# Designing an antibody Fv against a Paracoccaceae DUF6455 protein

The target is a DUF6455 family protein from Paracoccaceae: MTHPLGDIRHHFMLSQSMAKVIGADLAHAVHEGRLSQQDWSDAVTRCRGCDWAQACEDWLVAQGEADAAAPATCANAALFRRLAS

The starting Fv, with VH and VL each numbered sequentially, is: VH: DVQLQESGPSLVKPSQTLSLTCSVTGDLIIFGFESWIRKFPGNRLEYMGFVYNPDRYNYNPSLKSRISITRDTSKNQYYLDLNSVTTEDTATYYCANDGEGYWGQGTLVTVSA VL: DIVLTQSPATLSVTPGNSVSLSCRASQSVSSYLHWYQQKSHESPRLLIKYASTRLSGIPSRFSGSGSGTDFTLSINSVETEDFGMYFCQQHSDDDDTFGGGTKLEIK

The two are predicted to dock like this:
């Protein structure tokens, strides 16, 4: 049986914070056609499936403002890495 | 910087629908967790509900039969409709982005005959 | 609804002294508890999220602690700009509620 999805509000905020920390400009990606509304919804759902939300939040706080490398444990690392280029 | 601004009528008659607009600048609402909160006389705050991508929403159960929160991503705006208002709906209404902690200035809506 | 009870309702303090504000939940909210400040004629400002995480730009004299049902906001060495209303908010189990607030005023 799969892990129940995490709290939607918490993981919505974690996903946005991760994008900011990694330097993925979500608005720019949308304007370039590199990120759709469905892509974002899928990303939040992937984050909700993660069971290390507290460790993720602690990691985010430790990174400061921006330009951190995407952690391998983040379910959205590949997405945000791609968008940060 | 993200800014939110409420707009709409300051006076609504009982039994009518209260309709408010939140205009957002500095970020796209399609990535937002967009909510409405109201503050009654006497400083009591009530969370009314939210909408997020892709048009999912959750409403305070006490308002569920009367409330609708919608958005228009092309205008970067979201909306509150509260049906069948009474004088008990008199409050200052705020729109907010919960994740970043940004709130609008608030708009006082008085429900009076 | 989960009821949040804030105490005291009003707290009078001389600038430079330290204070603690209480928020008690009627059932566990885990750590999904947030603290806001609202000064006269201003919108609420988020200070602390998830019980203890201070937002960027919030002075280090503000700190939050607690989990489950008992939460505390501490202000070490209160400054004149700190006077105003303080609210707690929770969002456990898709139930979003606010406490009644504590007014922090000059003694």
């Amino acid at each position: 049986m799969t892990h129940p999805l995490g709290d939607i509000r918490h993981h919505f905020m974690l996903s946005q914070s991760m994008a900011k920390v990694i330097g993925a400009d979500l608005a720019h990606a949308v304007h370039e056609g590199r990120l759709s509304q469905q892509d974002w919804s899928d990303a939040v759902t992937r984050c909700r499936g993660c069971d290390w939300a507290q460790a993720c939040e602690d990691w985010l706080v430790a990174q400061g403002e921006a330009d951190a490398a995407a952690p391998a444990t983040c379910a959205n690392a590949a997405l945000f890495r791609r968008l940060a280029s | 910087d993200v800014q939110l601004q409420e707009s709409g009528p300051s006076l609504v008659k009982p039994s009518q629908t209260l309709s408010l607009t939140c205009s957002v600048t500095g970020d796209l609402i399609i990535f937002g967790f967009e909510s409405w909160i109201r503050k009654f006389p006497g400083n009591r705050l009530e969370y009314m509900g939210f909408v997020y991508n892709p048009d999912r929403y959750n409403y305070n159960p006490s308002l569920k039969s009367r409330i609708s929160i919608t958005r228009d991503t092309s205008k970067n705006q979201y909306y509150l409709d509260l049906n069948s208002v009474t004088t008990e709906d008199t409050a200052t209404y705020y729109c907010a982005n919960d994740g970043e902690g940004y709130w609008g200035q608030g708009t006082l809506v008085t429900v009076s005959a | 609804d989960i009821v949040l009870t804030q105490s005291p309702a009003t707290l009078s303090v001389t600038p430079g002294n330290s204070v603690s504000l209480s928020c008690r939940a009627s059932q566990s909210v885990s750590s999904y508890l947030h603290w806001y400040q609202q000064k006269s004629h201003e919108s609420p400002r988020l200070l602390i999220k998830y019980a203890s995480t201070r937002l960027s730009g919030i002075p280090s004299r503000f700190s939050g602690s607690g989990s489950g049902t008992d939460f505390t906001l501490s202000i070490n060495s209160v400054e004149t700009e700190d006077f105003g209303m303080y609210f707690c908010q929770q969002h456990s189990d898709d139930d979003d509620t606010f406490g009644g607030g504590t007014k922090l005023e000059i003694k």

All structures and binding effects here come from computation, not measurement.

## 1. VH N53D and D98N

VH Asn53 touches the target's Gln37 and Trp40 and hydrogen-bonds to the Gln37 backbone, while VH Asp98 forms a salt bridge with target Arg9. Are N53D and D98N predicted to strengthen or weaken binding?

Neither; predicted binding stays about the same, and the starting design remains the current lead. Asp53 bonds to target Ser41 instead, and Asn98 only grazes Arg9. The changes may offset each other, or VL Asp96, which also pairs with Arg9, may suffice.

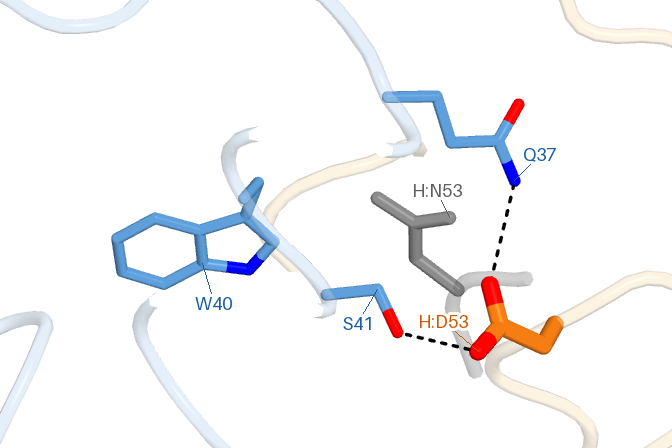
VH N53D beside target Gln37, Trp40 and Ser41, with the old side chain gray, the new one orange and target residues blue. These views use one predicted model apiece and draw its polar contacts as dashes; the text counts only contacts that most of the models share.

## 2. VH F31L and F33I

In CDR-H1, VH Phe31 rests against target Leu26, Val30, Leu35 and Trp40, its backbone bonded to Gln16. VH Phe33 covers target Ile8, Arg9 and Phe12. With F31L and F33I, is the Fv likely to gain or lose affinity?

It is likely to gain, and this mutant becomes the current lead. Leu31 trades Val30's neighbor Leu35 for Ala27 and adds a backbone hydrogen bond to Trp40, while Ile33 holds Arg9 and Phe12. VH Leu28 also reaches target His31. Smaller hydrophobic side chains may seat the loop better, though neither change can be credited alone.

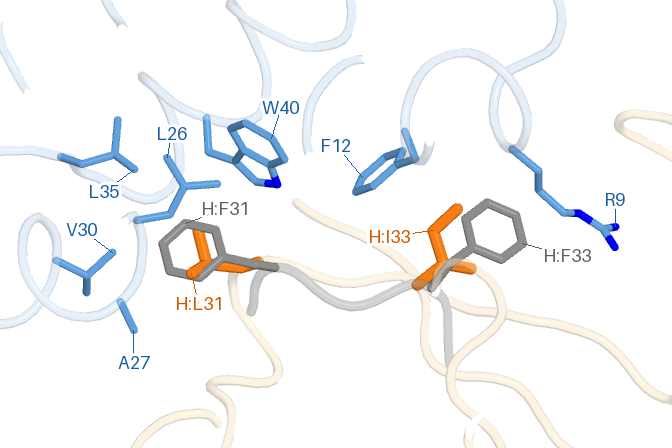
VH F31L and F33I with target Arg9, Phe12, Leu26, Ala27, Val30, Leu35 and Trp40.

## 3. VH I30M

In the same loop, VH Ile30 touches target Gln37. What effect does I30M have on affinity?

Predicted affinity increases, and Met30 joins the current lead. It keeps Gln37 and adds target Val30, although VL Tyr50 loses a hydrogen bond to the backbone of target His10. A side chain without isoleucine's branch near the backbone probably reaches this hydrophobic surface more easily.

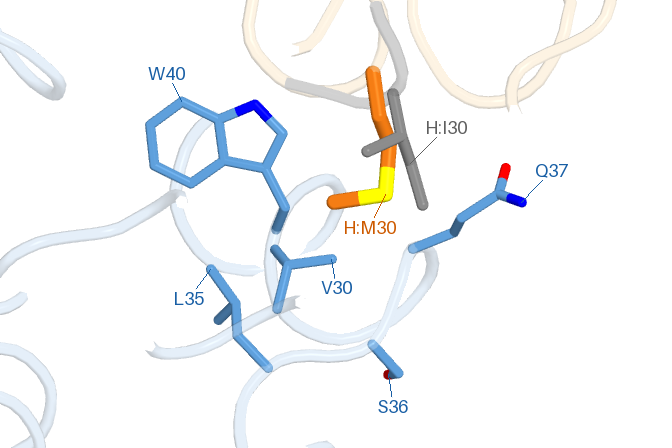
VH I30M with target Val30, Leu35, Ser36, Gln37 and Trp40.

## 4. VH I33L and VL K49F

In the current lead, VH Ile33 meets target Ile8, Arg9 and Phe12, and framework residue VL Lys49 brushes target Met13. Should we expect I33L and K49F to leave binding intact, or change it?

The prediction is a change for the worse, so both are dropped. Phe49 settles against Met13, but Leu33 misses Ile8, and VH Asn53 loses target Trp40. Leucine's shape may fit less well, though either change could be responsible.

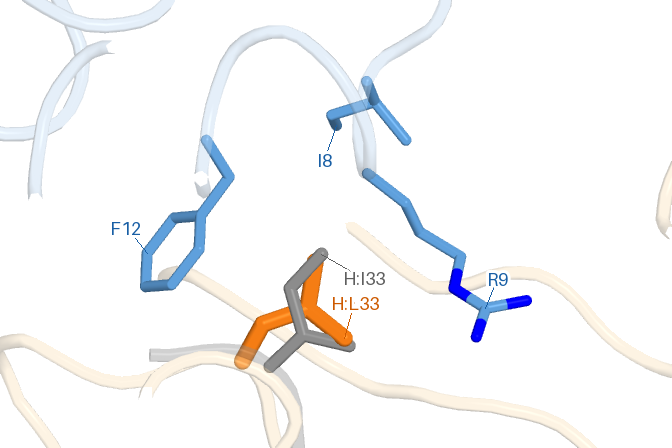
VH I33L with target Ile8, Arg9 and Phe12.

## 5. VH L28S

VH Leu28 lies along a target helix, against Ala27, Val30 and His31. What does L28S mean for target engagement?

Engagement is predicted to be much weaker, and Leu28 stays. Ser28 makes no lasting contact with the target. Short and polar, serine presumably cannot cover the greasy helix face as leucine does.

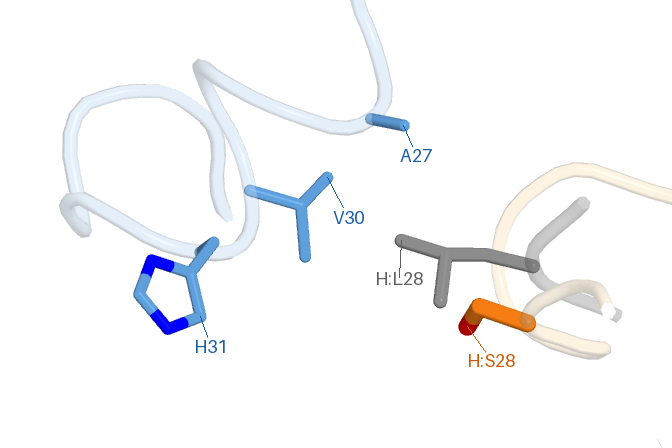
VH L28S with target Ala27, Val30 and His31.

## 6. VH L31Y and Y52F

VH Leu31 nestles among target Leu26, Ala27 and Trp40, with backbone bonds to Gln16 and Trp40. In CDR-H2, VH Tyr52 leans on target Ile8 and Phe12. Are L31Y and Y52F predicted to strengthen or weaken binding?

They are predicted to weaken it, and neither is kept. Tyr31 gains a hydrogen bond to the Ala27 backbone but loses the one to Trp40, while Phe52 keeps tyrosine's partners. VH Arg56 also approaches target Arg48. A bulky ring at 31 may shift the loop, and the neighboring positive charges may add a penalty.

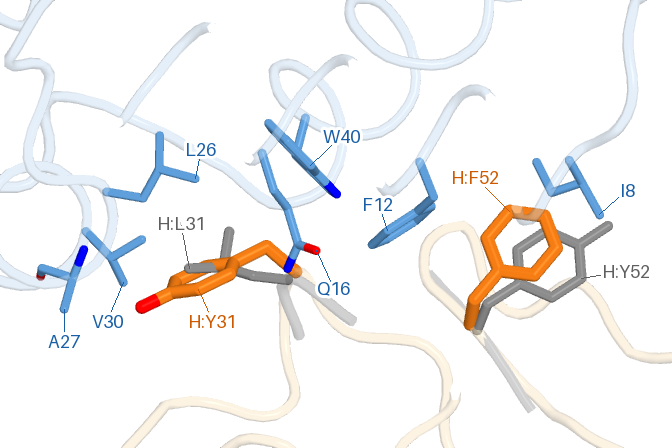
VH L31Y and Y52F with target Ile8, Phe12, Gln16, Leu26, Ala27, Val30 and Trp40.

## 7. VH M30L

VH Met30 spans target Val30 and Gln37. Is the M30L mutant likely to gain or lose affinity?

Likely neither; affinity probably holds, and the current lead keeps methionine. Leu30 touches the same residues, suggesting that hydrophobic reach matters here more than sulfur does.

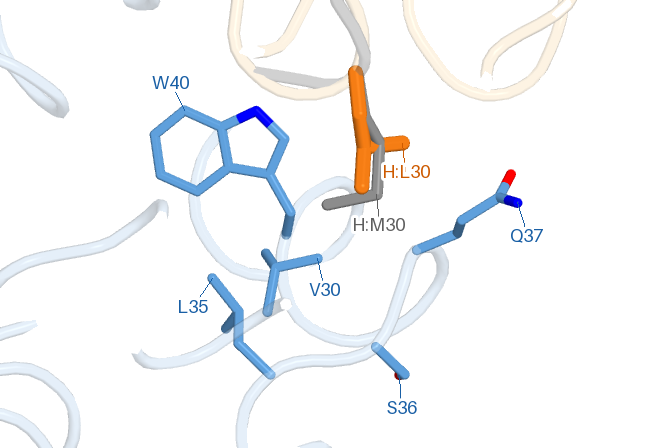
VH M30L with target Val30, Leu35, Ser36, Gln37 and Trp40.

## 8. VH Y52L

The ring of VH Tyr52 sits against target Ile8 and Phe12. How does Y52L affect affinity?

Predicted affinity decreases, so tyrosine stays. Leu52 still touches both residues, but VH Leu31 loses its backbone bond to target Trp40, and VH Arg56 again nears target Arg48. Tyrosine may help position the surrounding loops in a way leucine cannot.

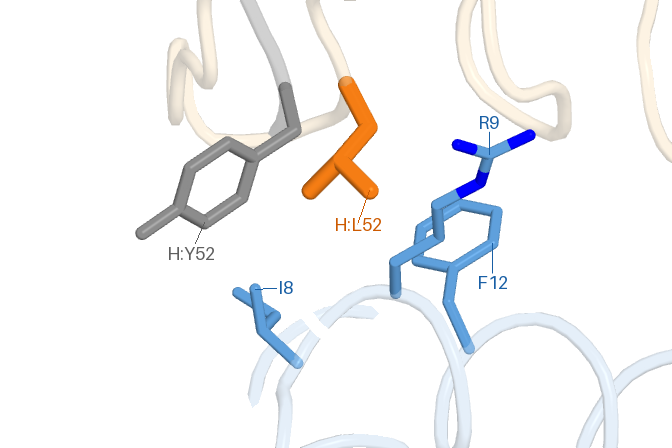
VH Y52L with target Ile8, Arg9 and Phe12.

## 9. VL Y32P

VL Tyr32, in CDR-L1, contacts target Asp7. Should we expect Y32P to leave binding intact, or change it?

Binding is predicted to remain intact, and the current lead is unchanged. Pro32 touches target His10 instead, and VL Tyr50 picks up target Glu57. Either the ring contributes little or the new contacts compensate.

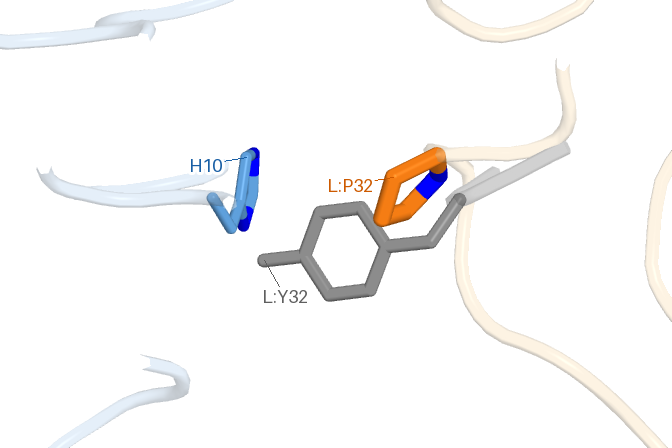
VL Y32P near target His10, with the old binder laid onto the new pose.

## 10. VH Y52L and P54I

VH Tyr52 covers target Ile8 and Phe12, while VH Pro54 only skims target Gln37 and Ser41. What follows for engagement when Y52L is paired with P54I?

Engagement is probably weaker, and the pair is dropped. Leu52 keeps its partners and Ile54 meets Gln37 and Ser41 more fully. However, VH Leu31 loses its bond to target Trp40, and VH Tyr47 no longer lies against target Arg9. Since Y52L alone also lowers predicted affinity, it may account for the loss.

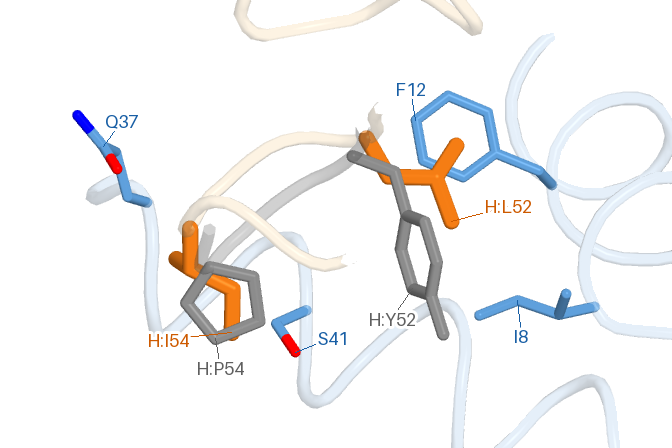
VH Y52L and P54I with target Ile8, Phe12, Gln37 and Ser41.

## 11. VH L28F and G32S

VH Leu28 contacts target Ala27, Val30 and His31, and VH Gly32 lies just within reach of target Phe12. Are L28F and G32S predicted to strengthen or weaken binding?

They are predicted to weaken it, so the current lead stands. Both new residues keep the old contacts, but VH Leu31 loses its bond to target Trp40, VH Asn53 lets go of target Gln37, and VH Arg56 nears target Arg48. Extra bulk, or the loss of glycine's flexibility, may displace the loops.

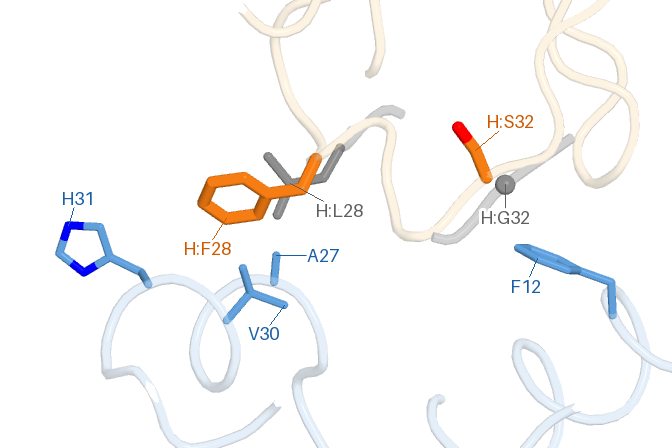
VH L28F and G32S with target Phe12, Ala27, Val30 and His31.

## 12. VH M30Y and L31Q

VH Met30 touches target Val30 and Gln37. VH Leu31 sits among target Leu26, Ala27 and Trp40, bonding through its backbone to Gln16 and Trp40. With M30Y and L31Q, is affinity likely to rise or fall?

It is likely to fall sharply, and both are discarded. Tyr30 retains methionine's partners, but Gln31 makes only glancing contacts and loses its backbone bonds. VH Arg56 is again close to target Arg48. A polar amide in a hydrophobic patch is the likelier cause, although it is not tested alone.

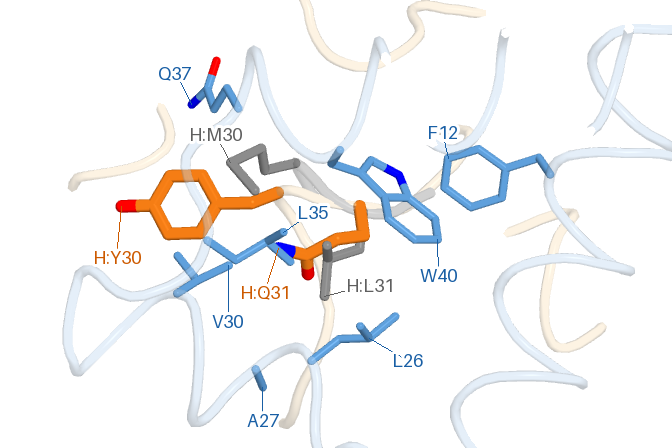
VH M30Y and L31Q with target Phe12, Leu26, Ala27, Val30, Leu35, Gln37 and Trp40.

## 13. VH I33R

VH Ile33 lies against target Ile8, Arg9 and Phe12. What effect does I33R have on affinity?

Predicted affinity decreases steeply, and Ile33 stays. Arg33 still touches Arg9 and Phe12, but it puts a positive charge beside Arg9, which VH Tyr47 no longer rests against. Repulsion is the probable reason: the Fv otherwise surrounds this arginine with acidic and neutral side chains.

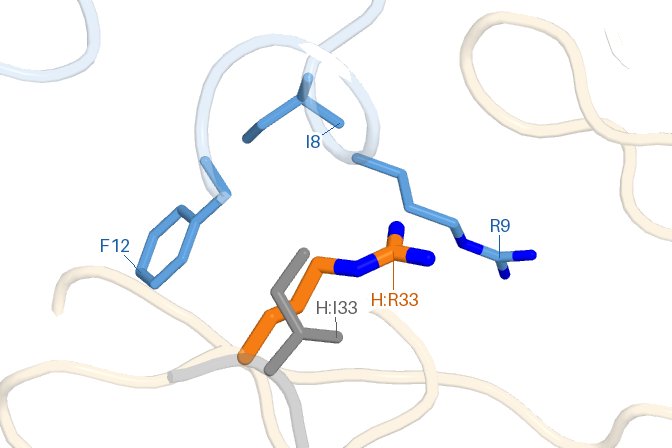
VH I33R with target Ile8, Arg9 and Phe12.

## 14. VH M30S and N53D

VH Met30 covers target Val30 and Gln37, while VH Asn53 touches target Trp40 and bonds to the Gln37 backbone. Should we expect M30S and N53D to leave binding intact, or change it?

We should expect a change for the worse, and neither is carried forward. Ser30 bonds to Gln37 through its backbone but loses Val30, and Asp53 merely brushes target Ser41. N53D appeared tolerated in the first mutant, which points toward Ser30, though the background and accompanying change differ.

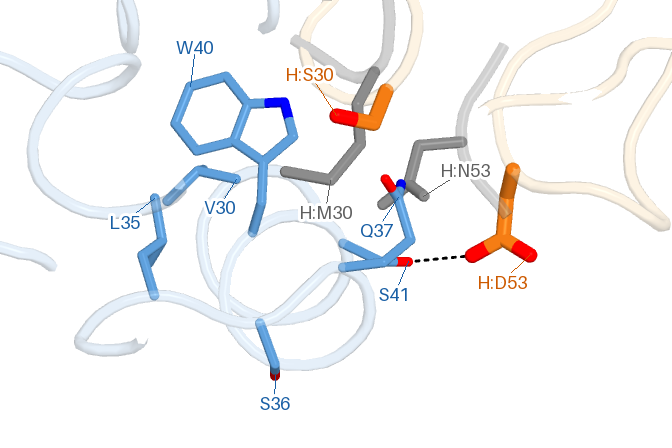
VH M30S and N53D with target Val30, Leu35, Ser36, Gln37, Trp40 and Ser41.

## 15. VL S52T and H91Q

VL Ser52, in CDR-L2, has no persistent contact with the target, while VL His91, in CDR-L3, touches target Arg9. What do S52T and H91Q mean for engagement?

Engagement is probably stronger, and this mutant becomes the current lead. Thr52 remains out of steady contact and Gln91 still touches Arg9, so the contacts do not explain the gain or show which change supplies it.

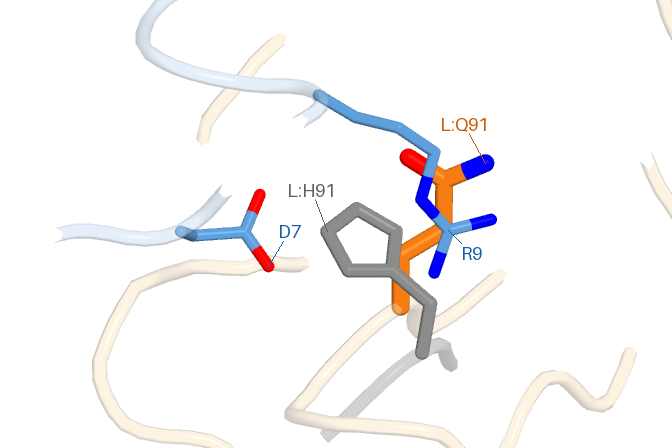
VL H91Q with target Asp7 and Arg9.

## 16. VH Y52F and E100Y

VH Tyr52 rests on target Ile8 and Phe12, and VH Glu100, in CDR-H3, lightly touches target Lys20. Are Y52F and E100Y predicted to strengthen or weaken binding?

They are predicted to weaken it greatly, and both are dropped. Phe52 adds target Trp40 and Val44, but Tyr100 finds no stable partner. VH Asn53 loses Trp40 and its bond to target Gln37, and VH Arg56 nears target Arg48. Removing the tyrosine hydroxyl, the negative charge near Lys20, or both may be costly.

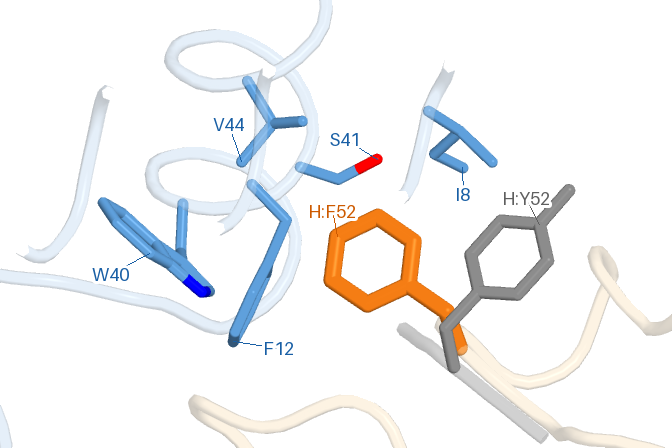
VH Y52F with target Ile8, Phe12, Trp40, Ser41 and Val44.

## What the predictions favor

The best design is mutant 15, carrying VH I30M, F31L and F33I with VL S52T and H91Q. It is predicted to bind far better than the start, with moderate confidence in the modelled interface.

Its sequence is: VH: DVQLQESGPSLVKPSQTLSLTCSVTGDLIMLGIESWIRKFPGNRLEYMGFVYNPDRYNYNPSLKSRISITRDTSKNQYYLDLNSVTTEDTATYYCANDGEGYWGQGTLVTVSA VL: DIVLTQSPATLSVTPGNSVSLSCRASQSVSSYLHWYQQKSHESPRLLIKYATTRLSGIPSRFSGSGSGTDFTLSINSVETEDFGMYFCQQQSDDDDTFGGGTKLEIK

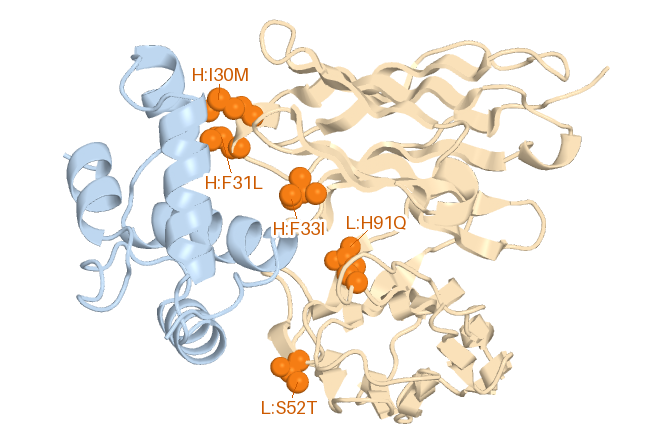
The final complex, with the target pale blue, the binder pale orange and side chains that differ from the start as orange spheres.

The predictions favor a CDR-H1 rich in medium-sized hydrophobic side chains. That means VH Leu28 against target Ala27, Val30 and His31, methionine or leucine at VH 30 reaching Val30, and VH Leu31 beside Leu26 and Trp40, with its backbone bonds preserved. Isoleucine at VH 33 and tyrosine at VH 52 cover the surface around target Phe12.

Target Arg9 is met by VH Asp98, VL Asp96, VH Tyr47 and VL Gln91, although the Asp98 salt bridge may be dispensable. VL 32 appears tolerant of change.

The predictions argue against serine at VH 28, a positive charge at VH 33 and leucine at VH 52. Less directly, they disfavor polar replacements at VH 30 and 31, and poses that bring VH Arg56 near target Arg48. Added contacts alone do not ensure a predicted gain, especially when the hydrogen bonds to Trp40 or Gln37 are lost.